The target is the bacterial "protein encoded in hypervariable junctions of pilus gene clusters".

Target sequence: MKDVMIYKEYIGSVHYNTEDEIFYGKIEGINDSISYEGSSVSELKSAFEEAVEDYLELCNLNGKEPEKMYKGSFNVRITPELHKQAAQRALIAGKSLNQYVEEAIEKYSAKEQK

Starting antibody Fv, with VH and VL each numbered sequentially: VH: EVQLQQSGAELVRPGALVKLSCKASGFKIRYADIHWVKQRPEQGLELIGWIFPAFGEIIYDPKFQDKASITADTSSNTAYLQLSSLTSEDTAVYYCARQKRPSLVYWGQGTTLTVSS VL: DIKMTQSPSSMSASLGESVTITCKASRDIGGRLSWYQQKPWKSPKTLIYYSLRLADGVPSRFSGSGSGQDYSLTISSLESDDTATYYCLQSFGDLFTFGSGTKLELK

Folding the sequences together gives this model.
């Protein structure tokens, strides 16, 4: 598991440079290049949170939805047998394959939280 | 104060190689996106590419992929643009600029490169 | 690759007038557009970012507008010091693209 920071559903990376004695990172999963740095953990965390707030504010001023890393669409590769099972079970249940997969992810994710 | 100080004018022959420098003060280039921009005489601005040293990220516009090499030396706080196989089309002013989200905010003074036969 | 179409390529105007320069992107860039002023033999200077935000120290007679693919820079109450070439820049994604520039001359 990599060390990350999370703020308002944005993920920020955490790195440390021993030569400069500086923590640094960037916001992951958006097209804009937004980095931050700090000489302490608290400075780094504040810089990350400020970068997210600045990004959200500028998007709002432009009347634009903030970019989200997770748009609800992604590609996966699974075994042909699992693909067949999912497609057949979705059809029998009167659901699209997308609906079936979404429910499966939801149920698995809820189980992991507990 | 933030400054980008570029190397002096260069006069070179076709086919040569040149390395232009961009020294930063007031910030560490390791944690910044440094862009290189070309401007031919009486022409517009075009991006060559950029480097973010802390993440080892270097991006080139495809038009410059085989022409340009962007590097940085974080110990001297200096970014470099190397141009190879020079032709008259490479005669231009070259700028370095620091990105400050979401725009290019701090610009160097420019380096004039003249390629003459 | 996002193409920027900037117009006009040049214009003349009188002191005190207002002018508008436009840039059209080949796709929706979500307001990731900046405006620059460049005088002869000088580096570009940032005027506007995020399509409408004024950079520090830039007079309020400069203003930006637009969204999606269509953006404008308006310069009101023109002064002689406004003689320059103006560029837009889209900053969507990894590779930024400049407009072709607009040369403004005052009569």
């Amino acid at each position: 598991m990599k060390d990350v920071m999370i703020y308002k559903e944005y993920i920020g990376s955490v790195h440390y440079n021993t030569e400069d004695e500086i923590f640094y990172g960037k916001i992951e999963g958006i097209n804009d290049s937004i980095s931050y740095e700090g000489s302490s953990v608290s400075e780094l965390k504040s810089a990350f949170e400020e970068a997210v707030e600045d990004y959200l504010e500028l998007c709002n001023l432009n009347g634009k939805e903030p970019e989200k890393m997770y748009k609800g669409s992604f590609n996966v590769r699974i075994t042909p047998e699992l693909h067949k099972q999912a497609a057949q079970r979705a059809l029998i249940a009167g659901k699209s394959l997308n609906q079936y997969v979404e429910e499966a992810i939801e149920k698995y994710s809820a189980k992991e939280q507990k | 104060e933030v400054q980008l100080q570029q190397s002096g004018a260069e006069l070179v022959r076709p086919g040569a190689l040149v390395k232009l420098s961009c020294k930063a003060s007031g910030f560490k280039i390791r944690y910044a996106d440094i862009h290189w921009v070309k401007q031919r005489p009486e022409q517009g601005l075009e991006l060559i590419g950029w480097i973010f040293p802390a993440f080892g990220e270097i991006i080139y516009d495809p038009k410059f992929q085989d022409k340009a090499s962007i590097t940085a030396d974080t110990s001297s706080n200096t970014a470099y643009l190397q141009l190879s196989s020079l032709t008259s089309e490479d005669t231009a002013v070259y700028y370095c600029a620091r990105q400050k989200r979401p725009s290019l905010v701090y610009w160097g003074q420019g380096t004039t490169l003249t390629v003459s036969s | 690759d996002i193409k920027m179409t900037q117009s006009p390529s040049s214009m003349s105007a009188s002191l005190g007038e207002s002018v508008t320069i436009t840039c059209k992107a080949s796709r929706d860039i979500g307001g990731r557009l900046s405006w620059y002023q460049q005088k002869p033999w000088k580096s570009p200077k940032t005027l506007i970012y995020y399509s409408l935000r004024l950079a520090d120290g830039v007079p309020s007679r400069f203003s930006g507008s637009g969204s999606g693919q269509d953006y404008s820079l308006t310069i009101s109450s023109l002064e002689s010091d406004d003689t320059a070439t103006y560029y837009c820049l889209q900053s969507f994604g990894d590779l930024f693209t400049f407009g072709s520039g607009t040369k403004l001359e005052l009569k």

None of these binders has been made or assayed, and all structures and binding effects are predictions.

Problem: VH Arg101, in CDR-H3, lies against target Ile34 and Ala51 and forms a salt bridge with Asp54. VH Gln99 grazes target Ser33, and VL Gly30 grazes Lys64. What does VH Gln99→Leu + VH Arg101→Met + VL Gly30→Gln do?

Solution: The mutant scores level with the start, which is retained. Met101 gives up the salt bridge and settles against target Asp32, Ser33 and Ile34, perhaps in compensation. The other new residues stay peripheral.

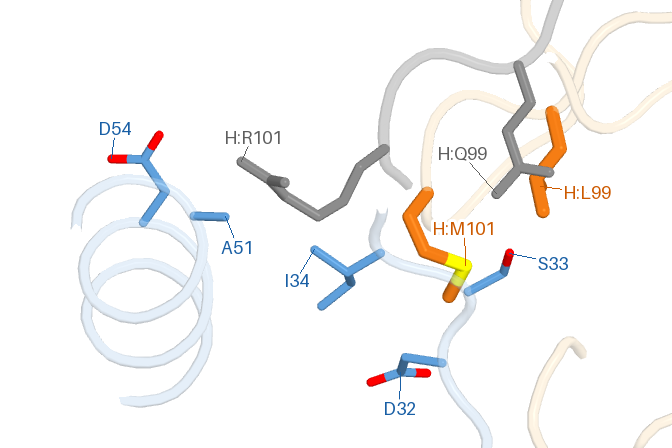
VH Arg101→Met and Gln99→Leu near target Ile34 and Asp54, with old side chains gray, new ones orange and target residues blue. In every panel, a dashed line is a polar contact in that particular model; the discussion ignores those that don't recur across predictions.

Problem: VL Gly30 skims target Lys64, VL Leu52 skims Leu61 and Asn62, and framework VL Tyr49 has no lasting contact. How does VL Gly30→Asp + Tyr49→Pro + Leu52→Glu fare?

Solution: It is a predicted loss, with no dependable binding geometry. Proline may distort the backbone entering CDR-L2, though no substitution can be blamed individually.

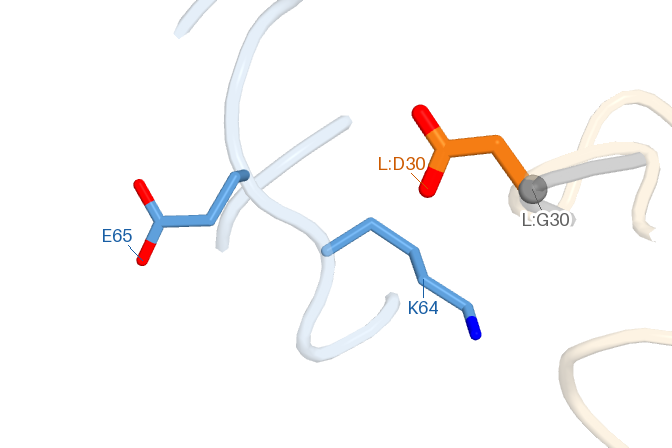
VL Gly30→Asp near target Lys64 and Glu65, overlaid on the earlier design's pose.

Problem: VL Arg32, in CDR-L1, forms a salt bridge with Asp32 in a target loop. What follows from VL Arg32→Ser?

Solution: This is expected to reduce affinity sharply, and the complex cannot be modelled reliably. Serine has neither arginine's reach nor its charge, suggesting that this pairing anchors VL.

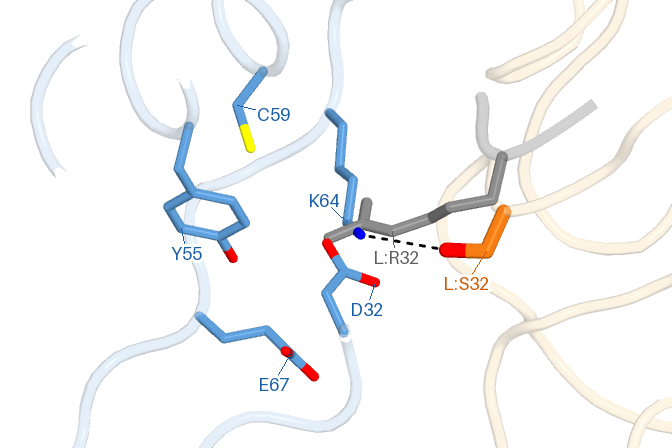
VL Arg32→Ser with target Asp32, Lys64 and Glu67.

Problem: VH Tyr31 hydrogen-bonds to target Asp20 and rests on Ile22 and Tyr24. VH Phe55 covers target His15, Tyr24, Gly25 and Lys26, while VL Gly93 brushes Asn31. How does VH Tyr31→Asn + VH Phe55→Gln + VL Gly93→Tyr compare?

Solution: It scores far below the start, and its placement is uncertain. Polar amides probably cover the target's strands poorly compared with rings, though the added VL bulk could also interfere.

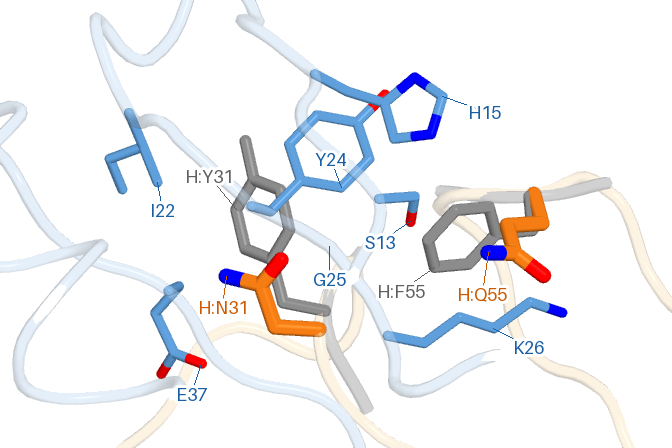
VH Tyr31→Asn and Phe55→Gln near target His15, Ile22 and Tyr24, overlaid on the earlier design's pose.

Problem: VH Phe55, in CDR-H2, spans the target strands at His15 and Tyr24 through Lys26. What about VH Phe55→Met alone?

Solution: Predicted affinity is essentially unchanged, and the starting design stays. Methionine covers the same residues, and VH Asp33 gains a salt bridge with target Lys26. A long nonpolar side chain apparently serves as well as a ring.

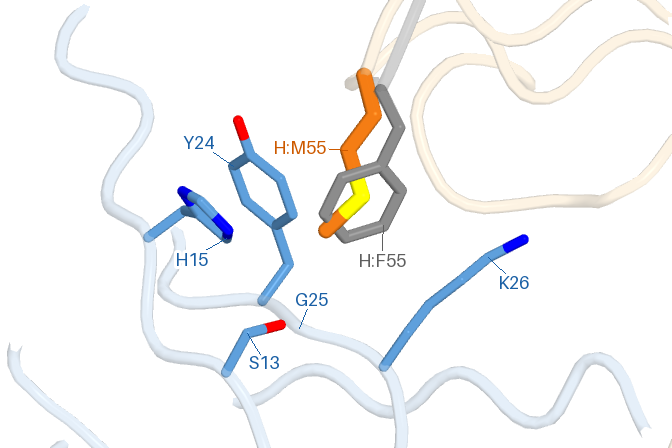
VH Phe55→Met with target His15, Tyr24, Gly25 and Lys26.

Problem: VH Pro102, in CDR-H3, makes no consistent contact with the target. What is the effect of VH Pro102→Phe?

Solution: A predicted gain makes this mutant the best design so far. The ring reaches target Asp32 and Ile34 in a loop and Leu58 on the helix, probably burying greasy surface that proline left unused.

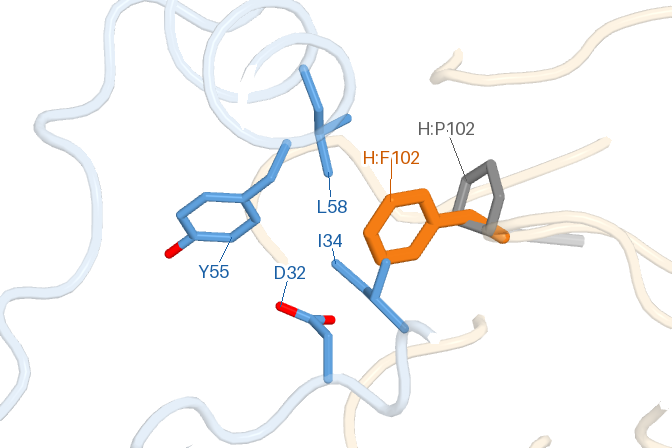
VH Pro102→Phe among target Asp32, Ile34, Tyr55 and Leu58.

Problem: VH Lys28, VH Arg101 and VL Arg53 form salt bridges with target Asp20, Asp54 and Glu57, respectively. Arg101 also hydrogen-bonds to the backbone of target Ser35. What comes of VH Lys28→Thr + VH Arg101→Lys + VL Arg53→Ala?

Solution: The mutant scores far below the best design so far and finds no convincing orientation. Removing positive charges that face an acidic surface is a likely cause, and lysine may not reproduce arginine's hydrogen bonding.

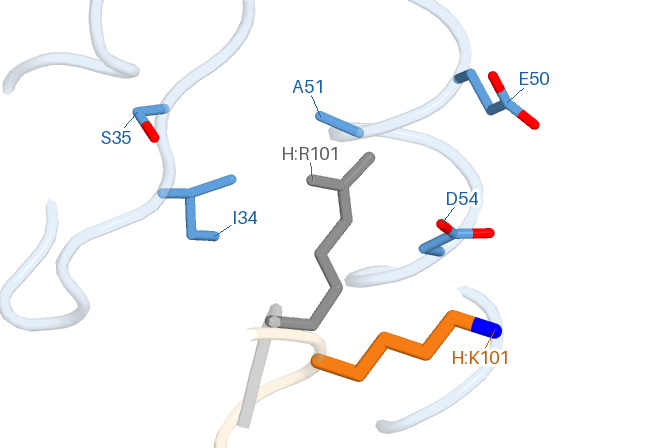
VH Arg101→Lys with target Ser35, Ala51 and Asp54.

Problem: VH Lys28 pairs with target Asp20. VL Gly31 only brushes target Leu58 and Asn62, and VL Phe92 brushes Asp32. Where does VH Lys28→Arg + VL Gly31→Phe + VL Phe92→Tyr land?

Solution: It is expected to enhance affinity, and all three substitutions are carried forward. VL Phe31 lies against target Asn62 and Lys64, VL Tyr92 meets Asn31, and the backbone of VL Gly30 hydrogen-bonds to Lys64. VH Arg28 loses the salt bridge, so the benefit plausibly comes from VL, though the effects are not separated.

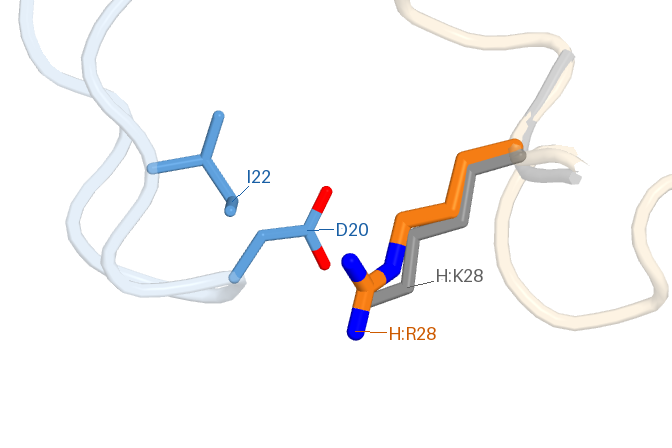
VH Lys28→Arg beside target Asp20 and Ile22.

Problem: VH Tyr31 now touches target Asn17, Ile22, Tyr24 and Glu37 and hydrogen-bonds to Asp20. VH Phe52 rests on target Ser35, and VH Arg101 pairs with Asp54. What happens with VH Tyr31→Trp + Phe52→Val + Arg101→Lys?

Solution: The result is a large predicted loss, without a trustworthy model of the complex. Tryptophan lacks tyrosine's hydroxyl and valine has less reach than phenylalanine, but the lysine could equally be responsible.

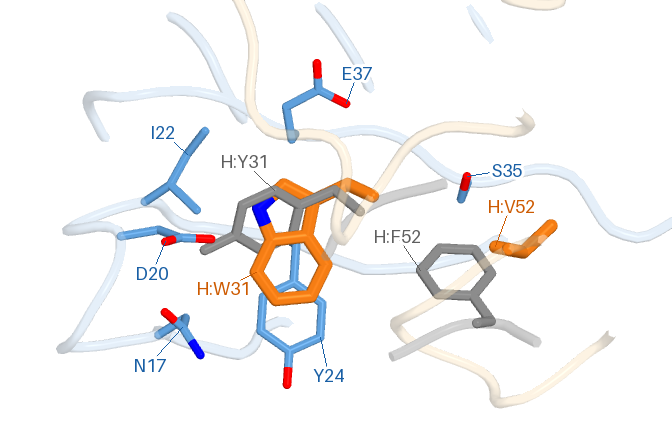
VH Tyr31→Trp and Phe52→Val with target Asp20, Tyr24 and Ser35.

Problem: VL Arg53, in CDR-L2, lies along Leu58 and Leu61 of the target helix and forms a salt bridge with Glu57. How does VL Arg53→Glu affect the design?

Solution: The charge reversal is expected to reduce affinity greatly. Glu53 retains only the contact with target Leu58. The salt bridge is gone, and the new carboxylate is probably repelled by the acidic helix.

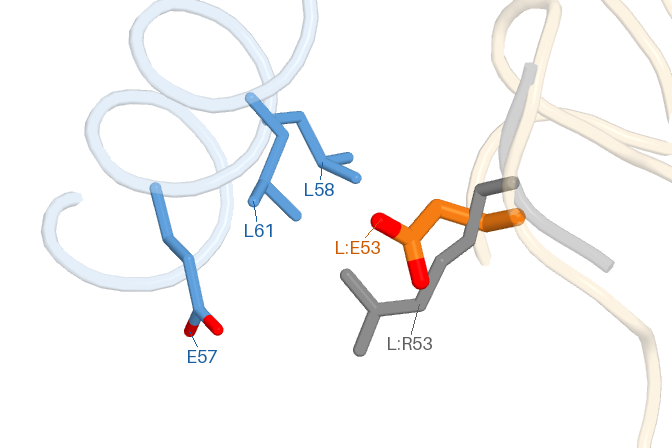
VL Arg53→Glu with target Glu57, Leu58 and Leu61.

Problem: VL Tyr50, in CDR-L2, hydrogen-bonds to target Asp32 and Lys64, rests on Leu58, and makes a backbone hydrogen bond to Asn62. What does VL Tyr50→His bring?

Solution: It brings a large predicted loss. Histidine still touches target Leu58, but the hydrogen bonds disappear, and neighbouring CDR-L1 contacts slip. The smaller ring seems too short to link the helix with the target's loops.

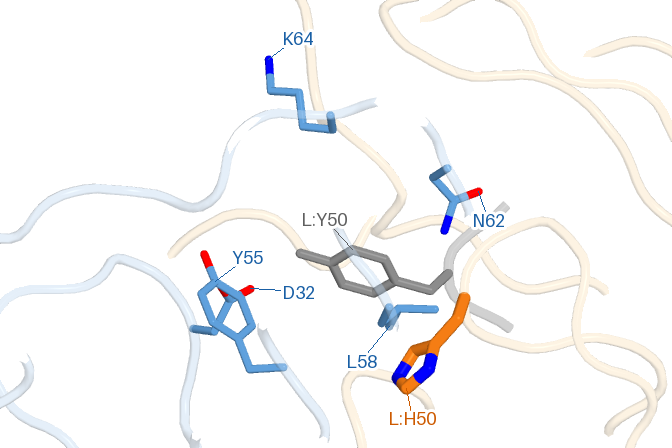
VL Tyr50→His with target Asp32, Leu58, Asn62 and Lys64.

Problem: The same VL Tyr50, spanning target Asp32, Leu58 and Lys64, also lies near the helix's acidic residues. How does VL Tyr50→Lys perform?

Solution: This mutant also scores far below the best design so far. Lysine forms salt bridges with target Asp54 and Glu57 but abandons Asp32, Asn62 and Lys64. New charge pairs apparently cannot replace tyrosine's combination of ring and hydroxyl.

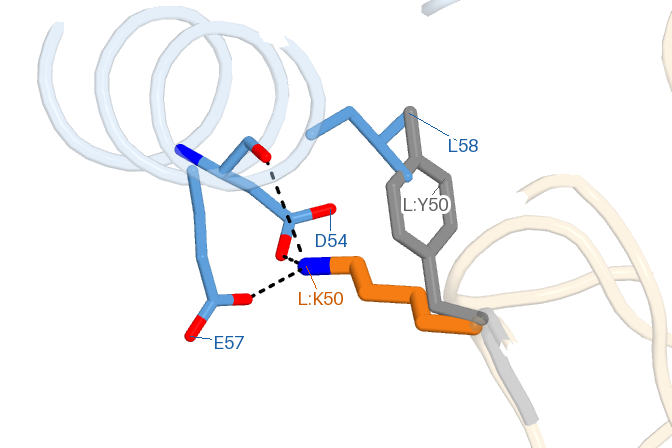
VL Tyr50→Lys with target Asp54, Glu57 and Leu58, the old binder overlaid on the new pose.

Problem: VH Tyr31 and Phe55 cover the target's strands around Tyr24, while VL Leu52 rests against target Leu61 and Asn62. What is predicted for VH Tyr31→Met + VH Phe55→Asp + VL Leu52→Gln?

Solution: Affinity is expected to fall steeply. VH Met31 keeps only target Tyr24, VH Asp55 disengages, and VH Phe52 and Ala54 lose contacts too. VL Gln52 hydrogen-bonds to target Asn62 and the Leu61 backbone, but this seems insufficient to offset the uncovered strands.

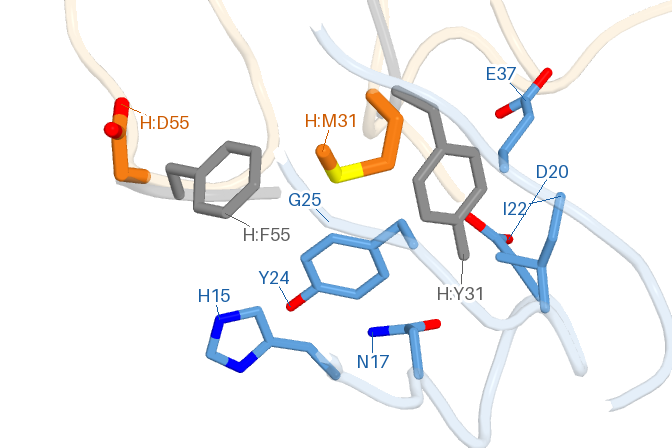
VH Tyr31→Met and Phe55→Asp with target His15, Asp20 and Tyr24.

Problem: VH Phe55 lies over target His15 and Tyr24, VH Phe102 sits among Asp32, Ile34, Tyr55 and Leu58, and VL Phe31 meets Asn62 and Lys64. What results from VH Phe55→Val + VH Phe102→Leu + VL Phe31→Asn?

Solution: The predicted loss is large, and the antibody shifts on the target. VH Val55 makes no stable contact, VH Leu102 keeps only target Asp32, and VL Asn31 touches Leu61 instead. Valine and leucine are still nonpolar, so reach and shape probably matter as well.

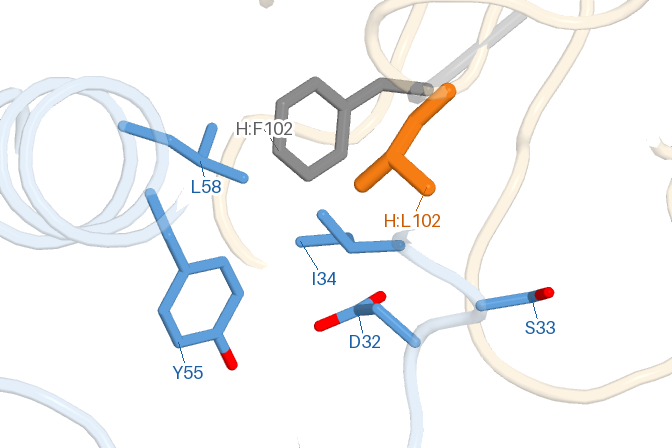
VH Phe102→Leu with target Asp32, Ile34, Tyr55 and Leu58.

Problem: VL Phe31 contacts target Asn62 and Lys64, VL Tyr49 now rests on Leu58, and VL Ser51 grazes Asn62. How does VL Phe31→Trp + Tyr49→Glu + Ser51→His rank?

Solution: It scores below the best design so far. Trp31 keeps the same partners and His51 hydrogen-bonds to target Asn62, but Glu49 leaves Leu58, and VL Arg53 switches from target Glu57 to Asp54. Trading a ring for a negative charge near the acidic helix may explain the drop.

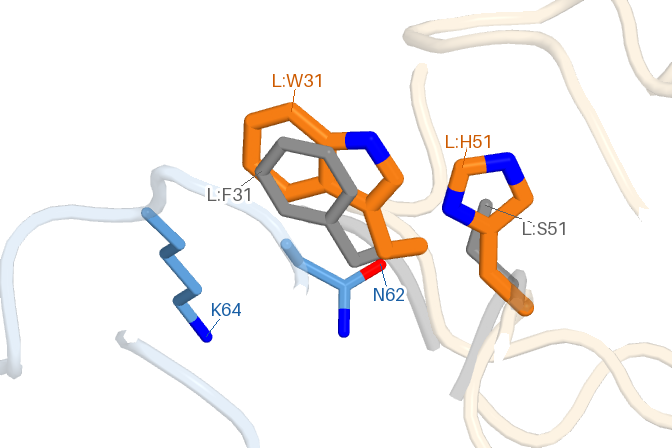
VL Phe31→Trp and Ser51→His with target Asn62 and Lys64.

Problem: VH Arg28 skims target Asp20 and Ile22, VH Arg101 pairs with Asp54, and VH Phe102 nestles by Ile34, Tyr55 and Leu58. What of VH Arg28→Ser + Arg101→Tyr + Phe102→Asp?

Solution: A large predicted loss follows, and no reliable docking emerges. The aspartate would face nonpolar residues flanked by acids, a likely mismatch that removing both arginines could compound.

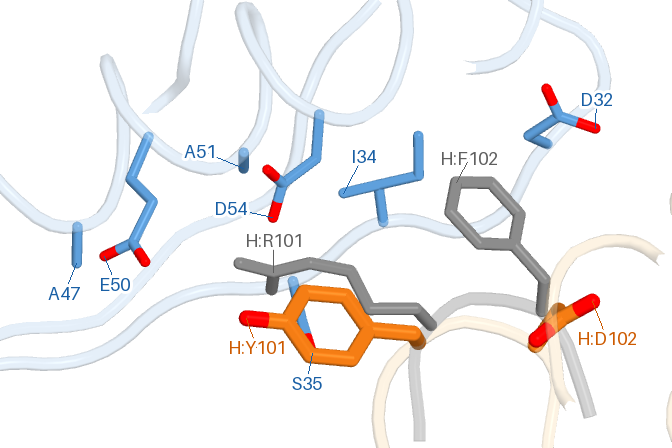
VH Arg101→Tyr and Phe102→Asp with target Asp32, Ile34 and Asp54.

Problem: VH Phe55 covers target His15 and Tyr24 through Lys26. VL Gly30 hydrogen-bonds through its backbone to target Lys64, and VL Ser51 lightly touches Asn62. What does VH Phe55→Met + VL Gly30→Asp + VL Ser51→Asn yield?

Solution: It yields a predicted gain and becomes the best design so far. VL Asp30 adds a salt bridge with target Lys64, despite lying near Glu67, and VL Asn51 hydrogen-bonds to Asn62. VH Met55 preserves the strand contacts. Because methionine alone was neutral earlier, the VL substitutions are the likelier source. Asp30 also appeared in a losing mutant, whose other substitutions may have been at fault.

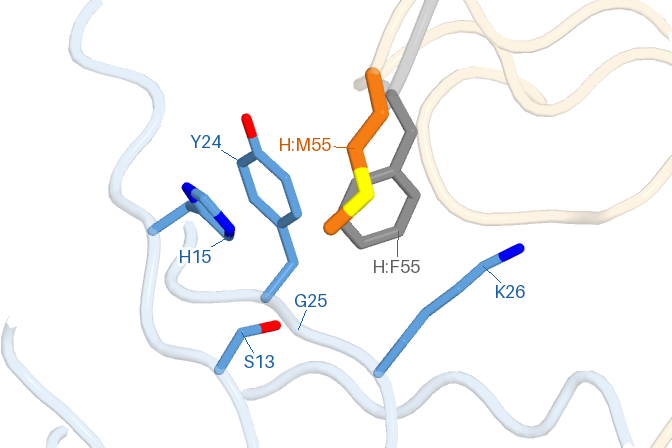
VH Phe55→Met with target Ser13, His15, Tyr24 and Lys26.

Problem: VH Arg28 now forms a salt bridge with target Asp20. VH Phe102 contacts target Asp32, Ile34, Asp54, Tyr55 and Leu58, and VL Phe31 contacts Asn62 and Lys64. How does VH Arg28→Met + VH Phe102→Thr + VL Phe31→Leu turn out?

Solution: The mutant is expected to reduce affinity and is set aside. VL Leu31 keeps its partners, but VH Met28 cannot form the salt bridge and VH Thr102 touches only target Asp32. Either loss could account for the result.

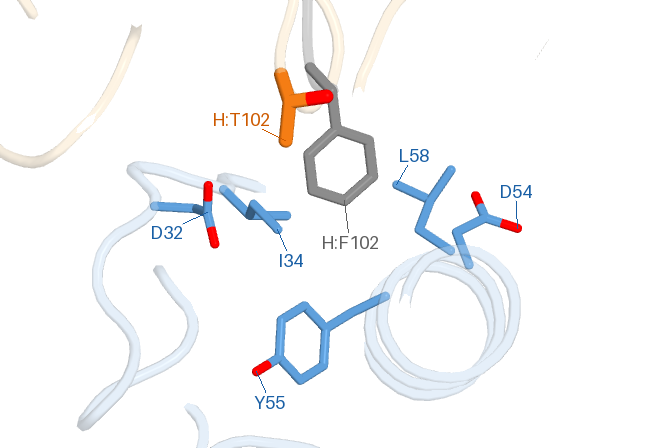
VH Phe102→Thr with target Asp32, Ile34, Tyr55 and Leu58.

The best design overall carries VH Lys28→Arg + Phe55→Met + Pro102→Phe and VL Gly30→Asp + Gly31→Phe + Ser51→Asn + Phe92→Tyr. It scores far above the start, with a confidently predicted interface.

Final sequence: VH: EVQLQQSGAELVRPGALVKLSCKASGFRIRYADIHWVKQRPEQGLELIGWIFPAMGEIIYDPKFQDKASITADTSSNTAYLQLSSLTSEDTAVYYCARQKRFSLVYWGQGTTLTVSS VL: DIKMTQSPSSMSASLGESVTITCKASRDIDFRLSWYQQKPWKSPKTLIYYNLRLADGVPSRFSGSGSGQDYSLTISSLESDDTATYYCLQSYGDLFTFGSGTKLELK

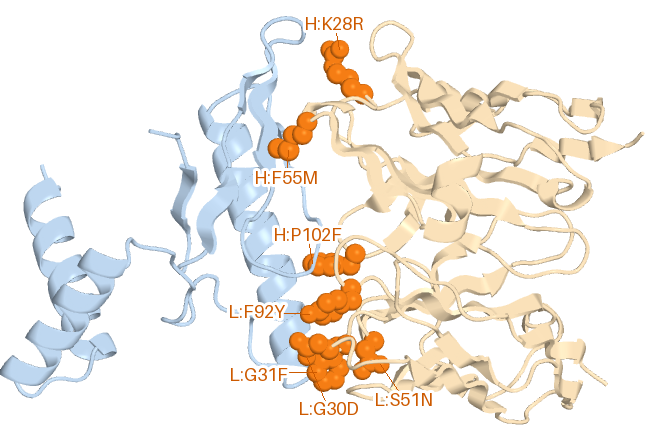
The whole final complex, with the target pale blue, the binder pale orange and side chains that differ from the start as orange spheres.

For this target, the predictions most clearly favor phenylalanine at VH 102, between target Ile34 and Leu58; tyrosine at VL 50, linking Asp32 and Lys64; and arginines at VL 32 and VL 53, facing Asp32 and Glu57. Each is supported by a single substitution.

On the target's strands, they favor phenylalanine or methionine at VH 55 and, on evidence from combined substitutions, tyrosine at VH 31. Combinations also support a bulky nonpolar residue at VL 31, aspartate at VL 30 beside target Lys64, asparagine at VL 51 beside Asn62, and tyrosine at VL 92 beside Asn31. Arginine at VH 101 suits target Asp54, although methionine was tolerated in one mutant.

The predictions argue against negative charge facing the acidic helix, short or polar residues at VH 55 and VH 102, and giving up a well-seated aromatic ring merely to add a salt bridge.